Client: What is the target?

Consultant: An Ig-like domain-containing protein from an Erysipelothrix species, possibly just one domain of it.

Client: These are the sequences.

Target: MRYPNPTVTVDKVENPTKIEATPAIAESSLKWVIKSGTTDIKSGTGSIITEDLKGLADGSYTVVFTERSPRGFNQRCSERFYSESTD

Starting nanobody: QVQLQESGGGLVQPGGSLRLSCAASGLTSSDNAMSWYRQAPGKERELVATTYASSSYTQYADSVKGRFTISRDNAKNTVSLQMNSLKPEDTAVYYCNLRQYGIHSSDRYWGQGTQVTVSS

In silico complex, binder last:
Amino acid sequence: MRYPNPTVTVDKVENPTKIEATPAIAESSLKWVIKSGTTDIKSGTGSIITEDLKGLADGSYTVVFTERSPRGFNQRCSERFYSESTD
Amino acid sequence: QVQLQESGGGLVQPGGSLRLSCAASGLTSSDNAMSWYRQAPGKERELVATTYASSSYTQYADSVKGRFTISRDNAKNTVSLQMNSLKPEDTAVYYCNLRQYGIHSSDRYWGQGTQVTVSS
């Protein structure tokens, strides 16, 4: 049995307006990166992304949240989403 | 060159079922989405359902949730739409759509459409 990972949800898989992670570990900290392929596009801290979803070029993206526990464990979750300005 | 070929349309009574199929060829990206859209006479084309090659998410229009199921065979690049409990308001031309994702881009492709008629 393994410790649970954090989870992430998007409000819509296309053109999300909110991405939110739920930490699995009490008093942990979260940071995030939005990637296109292997390239980091944007990054930040906290469990919620809203304003940083604006202005993304059309394409496929992955958001990765890293949860760091008070004892120094890192755990991750990720989710794919899409930006489409022409539809 | 991307090509999409729909099949499976026809005439069906209310409450009946149909299964649409769309075969895609010429794809250049494994990161893609395939969708069904429909357009009734005098109305705008609307999204019906979407499935993704690289994600487990699916999307459905509210009007078809619980009645339609989209499924995908990635090995064959084929998407299907199982349409159950059909209603007269489901009558439309159904179009297959492909979006291929590249770096900072997406390209869209459309099939020719297949007619679905639900006649009371």

Where is the site?

Consultant: It spans the target's strands and loops around Val10 to Glu14, Asp58 to Ser60 and Glu79 to Glu84. Numbering is sequential along each chain, not an antibody scheme. All structures and effects here are model predictions, untested by experiment. Each trial is compared with the reference, the best design so far.

Client: What does Y101D do?

Consultant: The nanobody's Tyr101, in CDR3, rests against target Gly59, Ser60 and Tyr82. The variant is predicted to bind more weakly, with no reliable placement. Aspartate probably cannot cover that surface, and it brings negative charge near target glutamates.

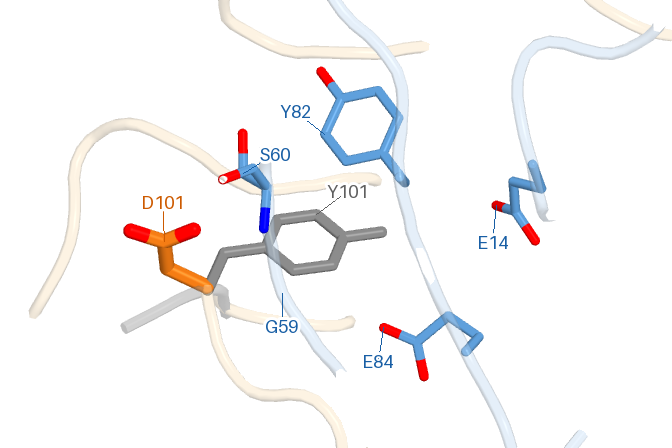
Y101D is overlaid on the reference pose near target Gly59, Ser60 and Tyr82, with the old side chain gray, the new orange and target residues blue. Throughout, dashed lines are the polar contacts of just the one model drawn; the discussion ignores those that don't recur across predictions.

Client: And H104F+S105R?

Consultant: In CDR3, His104 touches target Ala57, and Ser105 hydrogen-bonds to target Asp58, backbone to backbone. Predicted binding is about unchanged. Phe104 also reaches target Ile41 and Arg105 keeps the backbone bond, but a bond to target Arg80 disappears elsewhere.

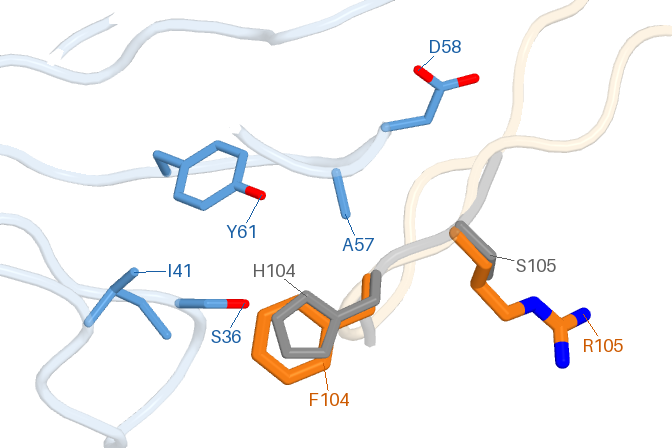
H104F+S105R is shown near target Ile41, Ala57 and Asp58.

Client: What about S106N+R108S?

Consultant: In the same loop, Ser106 hydrogen-bonds to target Glu84, while Arg108 has no stable partner. The pair is predicted to bind about as tightly. Asn106 bonds to the backbone of target Gly59 and Ser83 instead, apparently an even trade, and Ser108 stays free.

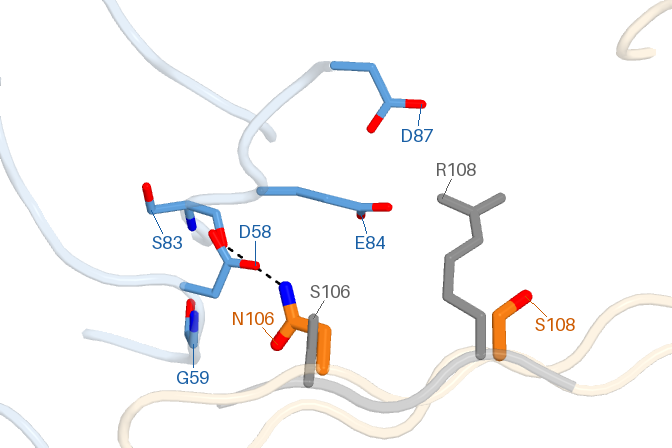
S106N+R108S is shown near target Gly59, Ser83 and Glu84.

Client: How does S54L+S55I fare?

Consultant: In CDR2, Ser54 contacts target Arg80, with a backbone hydrogen bond, and Ser55 grazes target Glu79 and Tyr82. This design is predicted to bind more tightly and becomes the reference. Both new residues lean on Arg80, and Ile55 reaches target Val13. Burying more nonpolar surface plausibly outweighs losing the backbone bond.

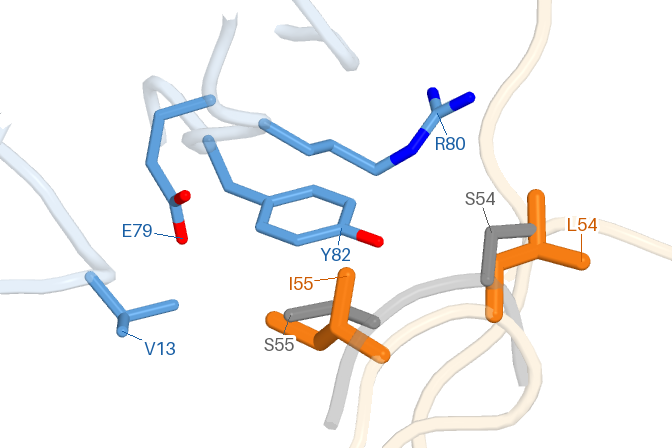
S54L+S55I is shown with target Val13, Arg80 and Tyr82.

Client: What happens with Y101V+R108N?

Consultant: Tyr101 covers target Gly59, Ser60 and Tyr82, and Arg108 now forms a salt bridge with target Glu84. The variant is predicted to bind much more weakly, without a dependable pose. Losing the ring, the charge or both could be responsible.

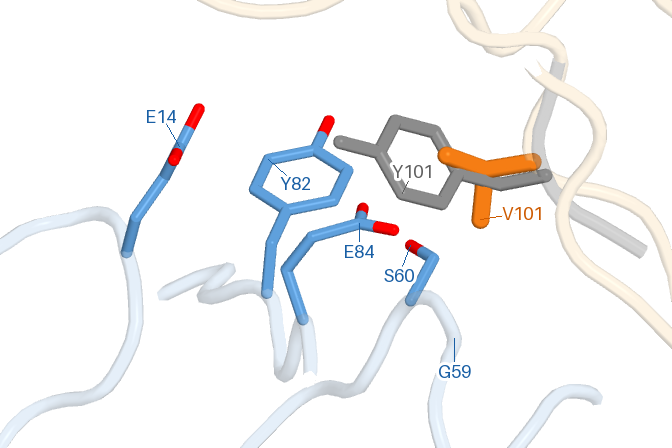
Y101V is overlaid on the reference pose near target Gly59, Ser60 and Tyr82.

Client: And D31S+Y52N?

Consultant: Asp31, in CDR1, makes a salt bridge with target Arg80 and hydrogen-bonds to target Ser60 and Tyr82. Tyr52, in CDR2, lies against target Val13, Glu14 and Tyr82. Together the substitutions are predicted to bind far more weakly. No clear pose emerges, perhaps because two anchors go at once.

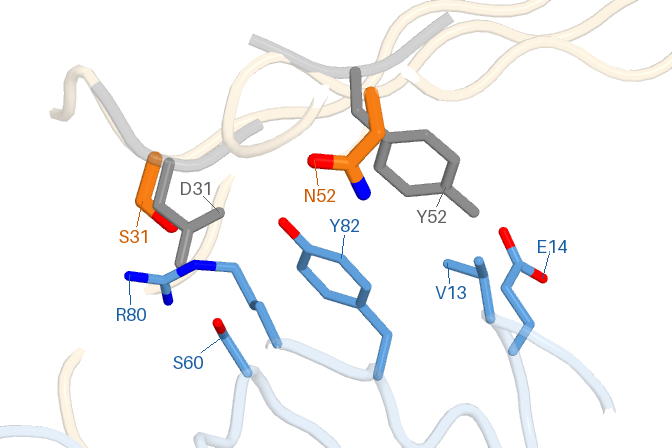
D31S+Y52N is overlaid on the reference pose near target Val13, Glu14, Ser60, Arg80 and Tyr82.

Client: What about D31N+L54F?

Consultant: Asp31 and Leu54 both contact target Arg80. The pair is predicted to bind more weakly, and its placement is uncertain. Asparagine keeps aspartate's shape without its charge, though phenylalanine's bulk may also matter.

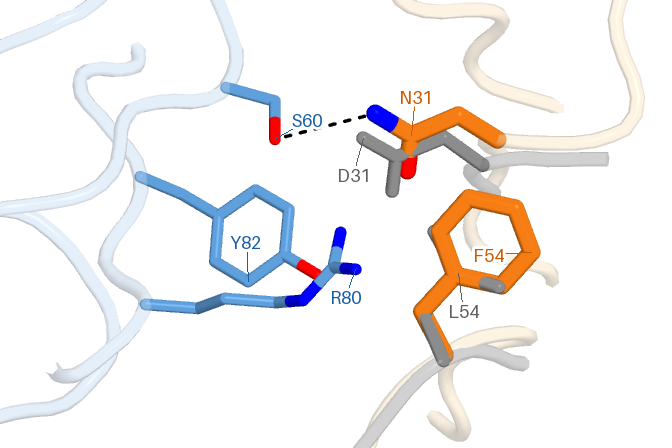
D31N+L54F is shown near target Ser60, Arg80 and Tyr82.

Client: What does Y57R+S105Y change?

Consultant: Tyr57, in CDR2, touches target Val13, and Ser105 has its backbone bond to target Asp58. The result is predicted to bind more tightly, so both are carried forward. Arg57 keeps the Val13 contact and hydrogen-bonds to target Val10's backbone, while Tyr105 retains the Asp58 bond. Arginine may suit this acidic neighborhood, but neither substitution can be credited alone.

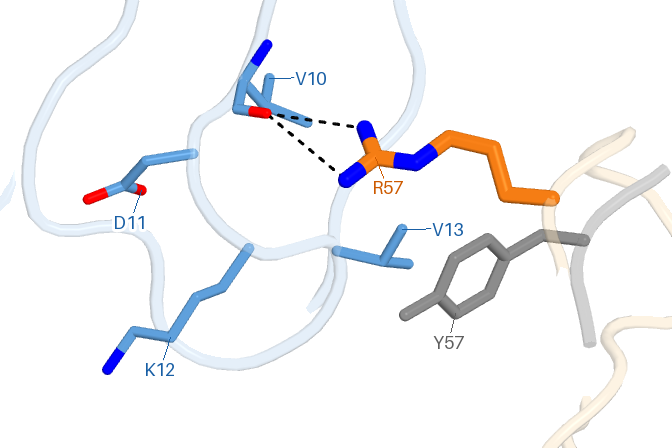
Y57R is shown beside target Val10, Asp11 and Val13.

Client: And Y52W?

Consultant: Tyr52 sits against target Val13, Glu14 and Tyr82. With tryptophan, the nanobody is predicted to bind more weakly. The larger ring touches the same residues, but the nanobody's Asp31 and Ile55 lose packing, which suggests crowding.

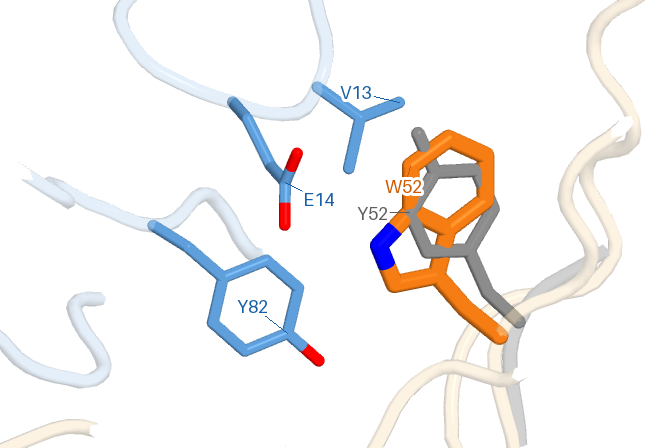
Y52W is shown with target Val13, Glu14 and Tyr82.

Client: How about R57Y+Y105M?

Consultant: Arg57 bonds to target Val10, and Tyr105 to target Asp58. This variant is predicted to bind much more weakly. Tyr57 keeps only the Val13 contact and Met105 merely brushes the target, so losing those two hydrogen bonds is a likely cause.

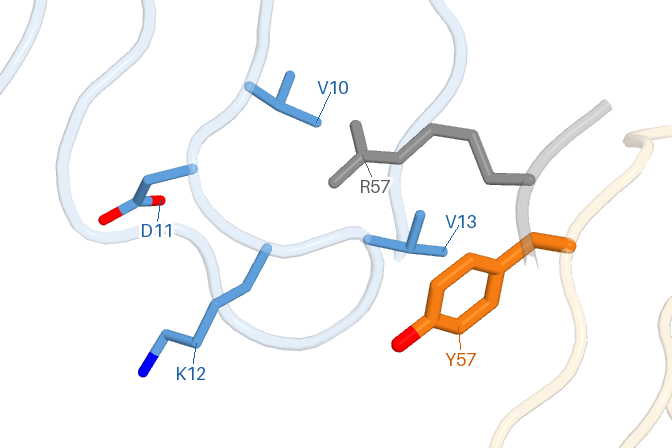
R57Y is shown beside target Val10 and Val13.

Client: What about D31S+A33L?

Consultant: Asp31 engages target Ser60, Arg80 and Tyr82, while nearby Ala33 only skims target Glu14. The pair is predicted to bind far more weakly, with no trustworthy pose. Serine cannot form the salt bridge, and leucine may not fit.

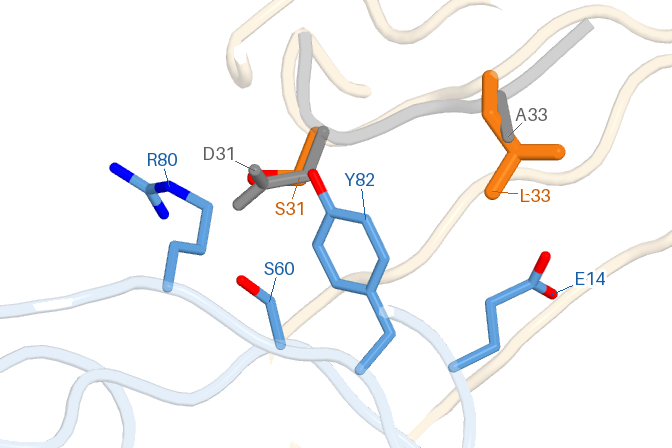
D31S+A33L is shown near target Glu14, Ser60, Arg80 and Tyr82.

Client: And Y52F?

Consultant: Tyr52's ring meets target Val13, Glu14 and Tyr82. The phenylalanine version is predicted to bind more tightly and is the new reference. It packs against the same three residues, so the contacts don't explain the gain. Possibly the hydroxyl costs more to bury than it repays.

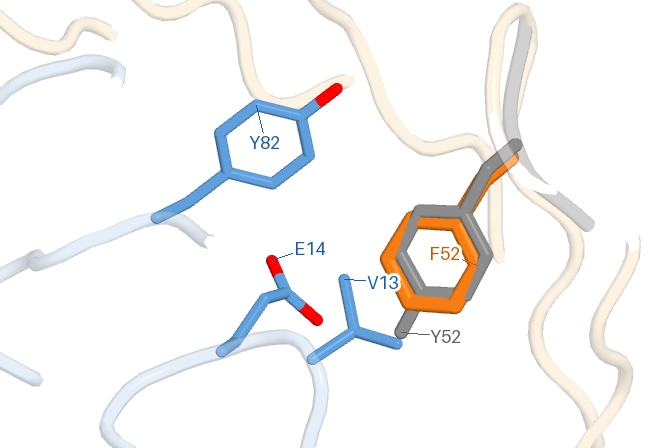
Y52F is shown with target Val13, Glu14 and Tyr82.

Client: What does A53S+H104L do?

Consultant: Ala53, in CDR2, has no lasting target contact, and His104 now only grazes target Ser36 and Asp58. The design is predicted to bind more weakly. Neither replacement gains a firm contact, and the nanobody's Asp31, Ile55 and Ser106 lose packing, perhaps through small loop shifts.

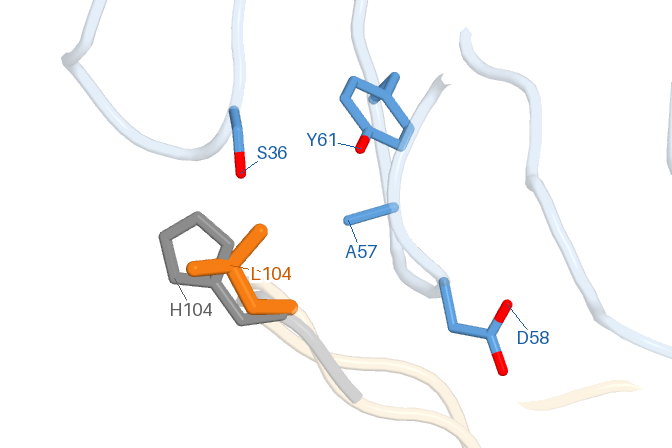
H104L is shown near target Ser36, Ala57, Asp58 and Tyr61.

Client: And I55V?

Consultant: Ile55 nestles against target Val13, Arg80 and Tyr82. Valine is predicted to bind about equally well, and the reference keeps isoleucine. Only the Tyr82 contact goes, so the other two apparently suffice.

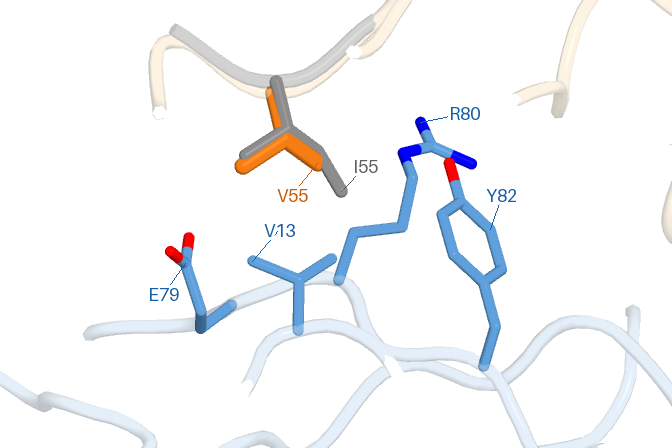
I55V is shown with target Val13, Arg80 and Tyr82.

Client: What about D31L+I103Y?

Consultant: Asp31 makes its polar bonds to target Ser60, Arg80 and Tyr82, and Ile103, in CDR3, touches target Gly37. This combination is predicted to bind much more weakly. Tyr103 adds a backbone bond to target Ser36, but Leu31 only packs against Arg80 and Tyr82. The missing salt bridge and hydrogen bonds probably dominate.

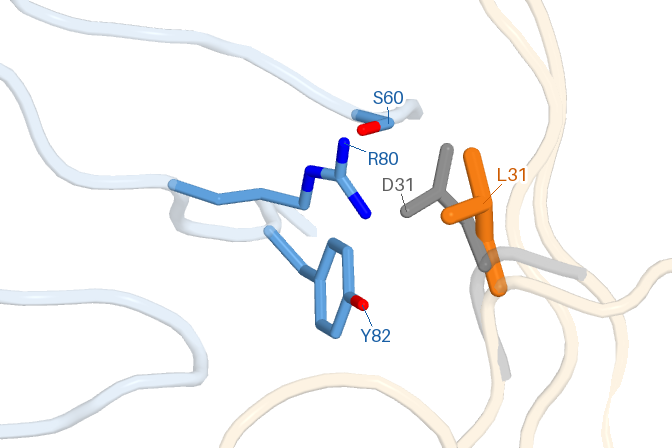
D31L is shown with target Ser60, Arg80 and Tyr82.

Client: How does F52I+Y101H fare?

Consultant: Phe52 and Tyr101 both contact target Glu14 and Tyr82, and Tyr101 hydrogen-bonds to Glu14. The variant is predicted to bind far more weakly and has no convincing pose. Smaller side chains may leave the center of the interface underfilled.

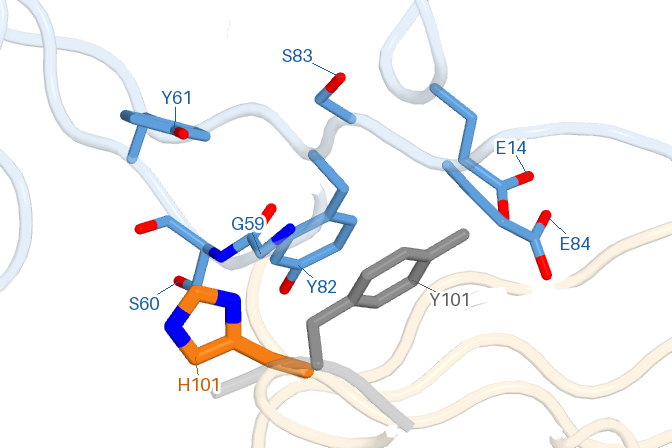
Y101H is overlaid on the reference pose near target Glu14, Ser60, Tyr82 and Glu84.

Client: And L54I?

Consultant: Leu54 leans on target Arg80. Predicted binding hardly changes, so leucine stays. Isoleucine makes the same contact, suggesting that the branching matters little.

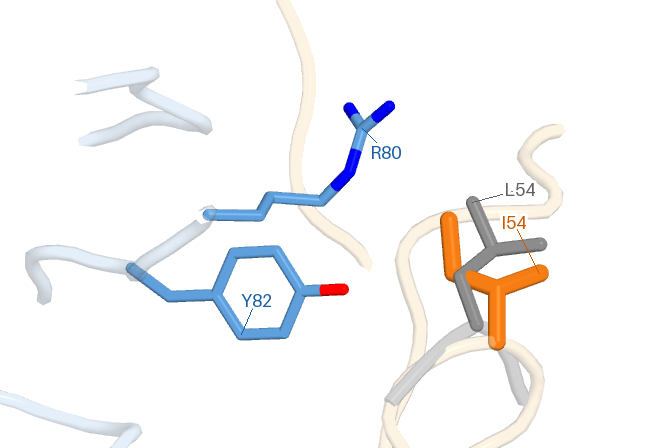
L54I is shown beside target Arg80 and Tyr82.

Client: What happens with Y101F+Y105N?

Consultant: Tyr101 bonds to target Glu14 and spreads over target Gly59, Ser60, Tyr82 and Glu84. Tyr105 holds the backbone bond to target Asp58. The pair is predicted to bind much more weakly. Asn105 keeps that bond, but Phe101 touches only Ser60 and Tyr82, and the nanobody's Gly102 loses its backbone bond to Ser60. The hydroxyl at 101 may position the loop, although Asn105 could contribute.

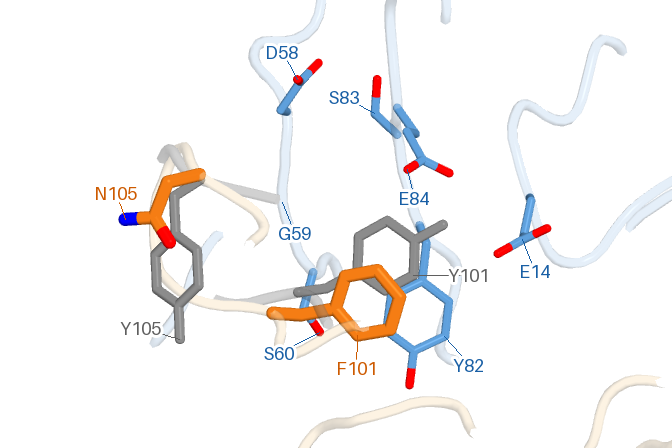
Y101F+Y105N is shown near target Glu14, Asp58, Ser60 and Tyr82.

Client: And F52Y+Y105M?

Consultant: Phe52 contacts target Val13, Glu14 and Tyr82, and Tyr105 bonds to target Asp58. This design is predicted to bind far more weakly. Tyr52 hydrogen-bonds to Glu14, but Met105 loses the Asp58 bond, and the nanobody's Arg57 releases target Val10. Tyrosine at 52 was already less favored, and methionine probably adds to the cost.

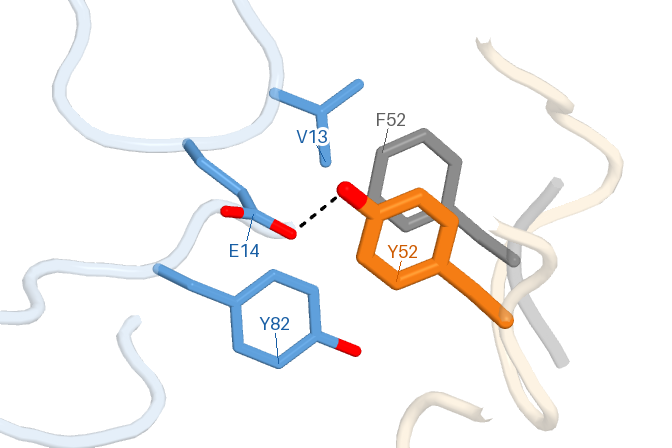
F52Y is shown with target Val13, Glu14 and Tyr82.

Client: Which design is best overall?

Consultant: The one carrying Y52F+S54L+S55I+Y57R+S105Y. It is predicted to bind much more tightly than the start, with a confidently modelled interface.

Final nanobody: QVQLQESGGGLVQPGGSLRLSCAASGLTSSDNAMSWYRQAPGKERELVATTFALISRTQYADSVKGRFTISRDNAKNTVSLQMNSLKPEDTAVYYCNLRQYGIHYSDRYWGQGTQVTVSS

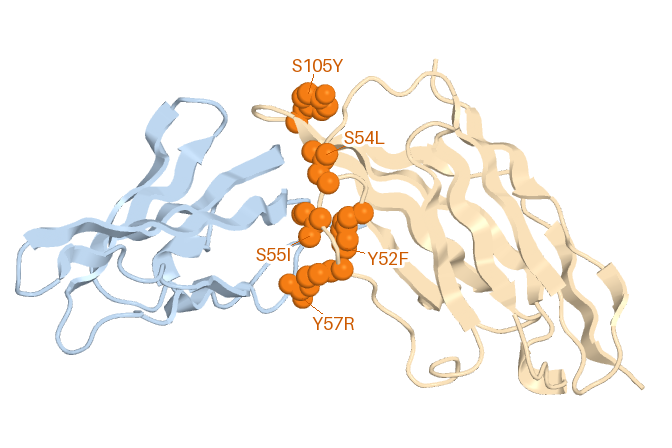
The final complex has the target in pale blue, the nanobody in pale orange and the changed side chains as orange spheres.

Client: So what does this target want from a binder?

Consultant: The predictions favor three side chains gathered around target Tyr82: aspartate at 31 to pair with target Arg80, phenylalanine at 52 against target Val13, and tyrosine at 101 to bond with target Glu14. Beside them, they favor branched nonpolar residues at 54 and 55, and Arg57 together with Tyr105. The nanobody's Arg99 and Arg108 meet target Glu14 and Glu84, while CDR3's backbone bonds to target Asp58 and Ser60.

They argue against tryptophan at 52 and aspartate at 101. Every design that replaces Asp31, otherwise replaces Tyr101, drops the ring at 52 or puts methionine at 105 is also predicted to bind more weakly, though each of those changes comes paired with another substitution.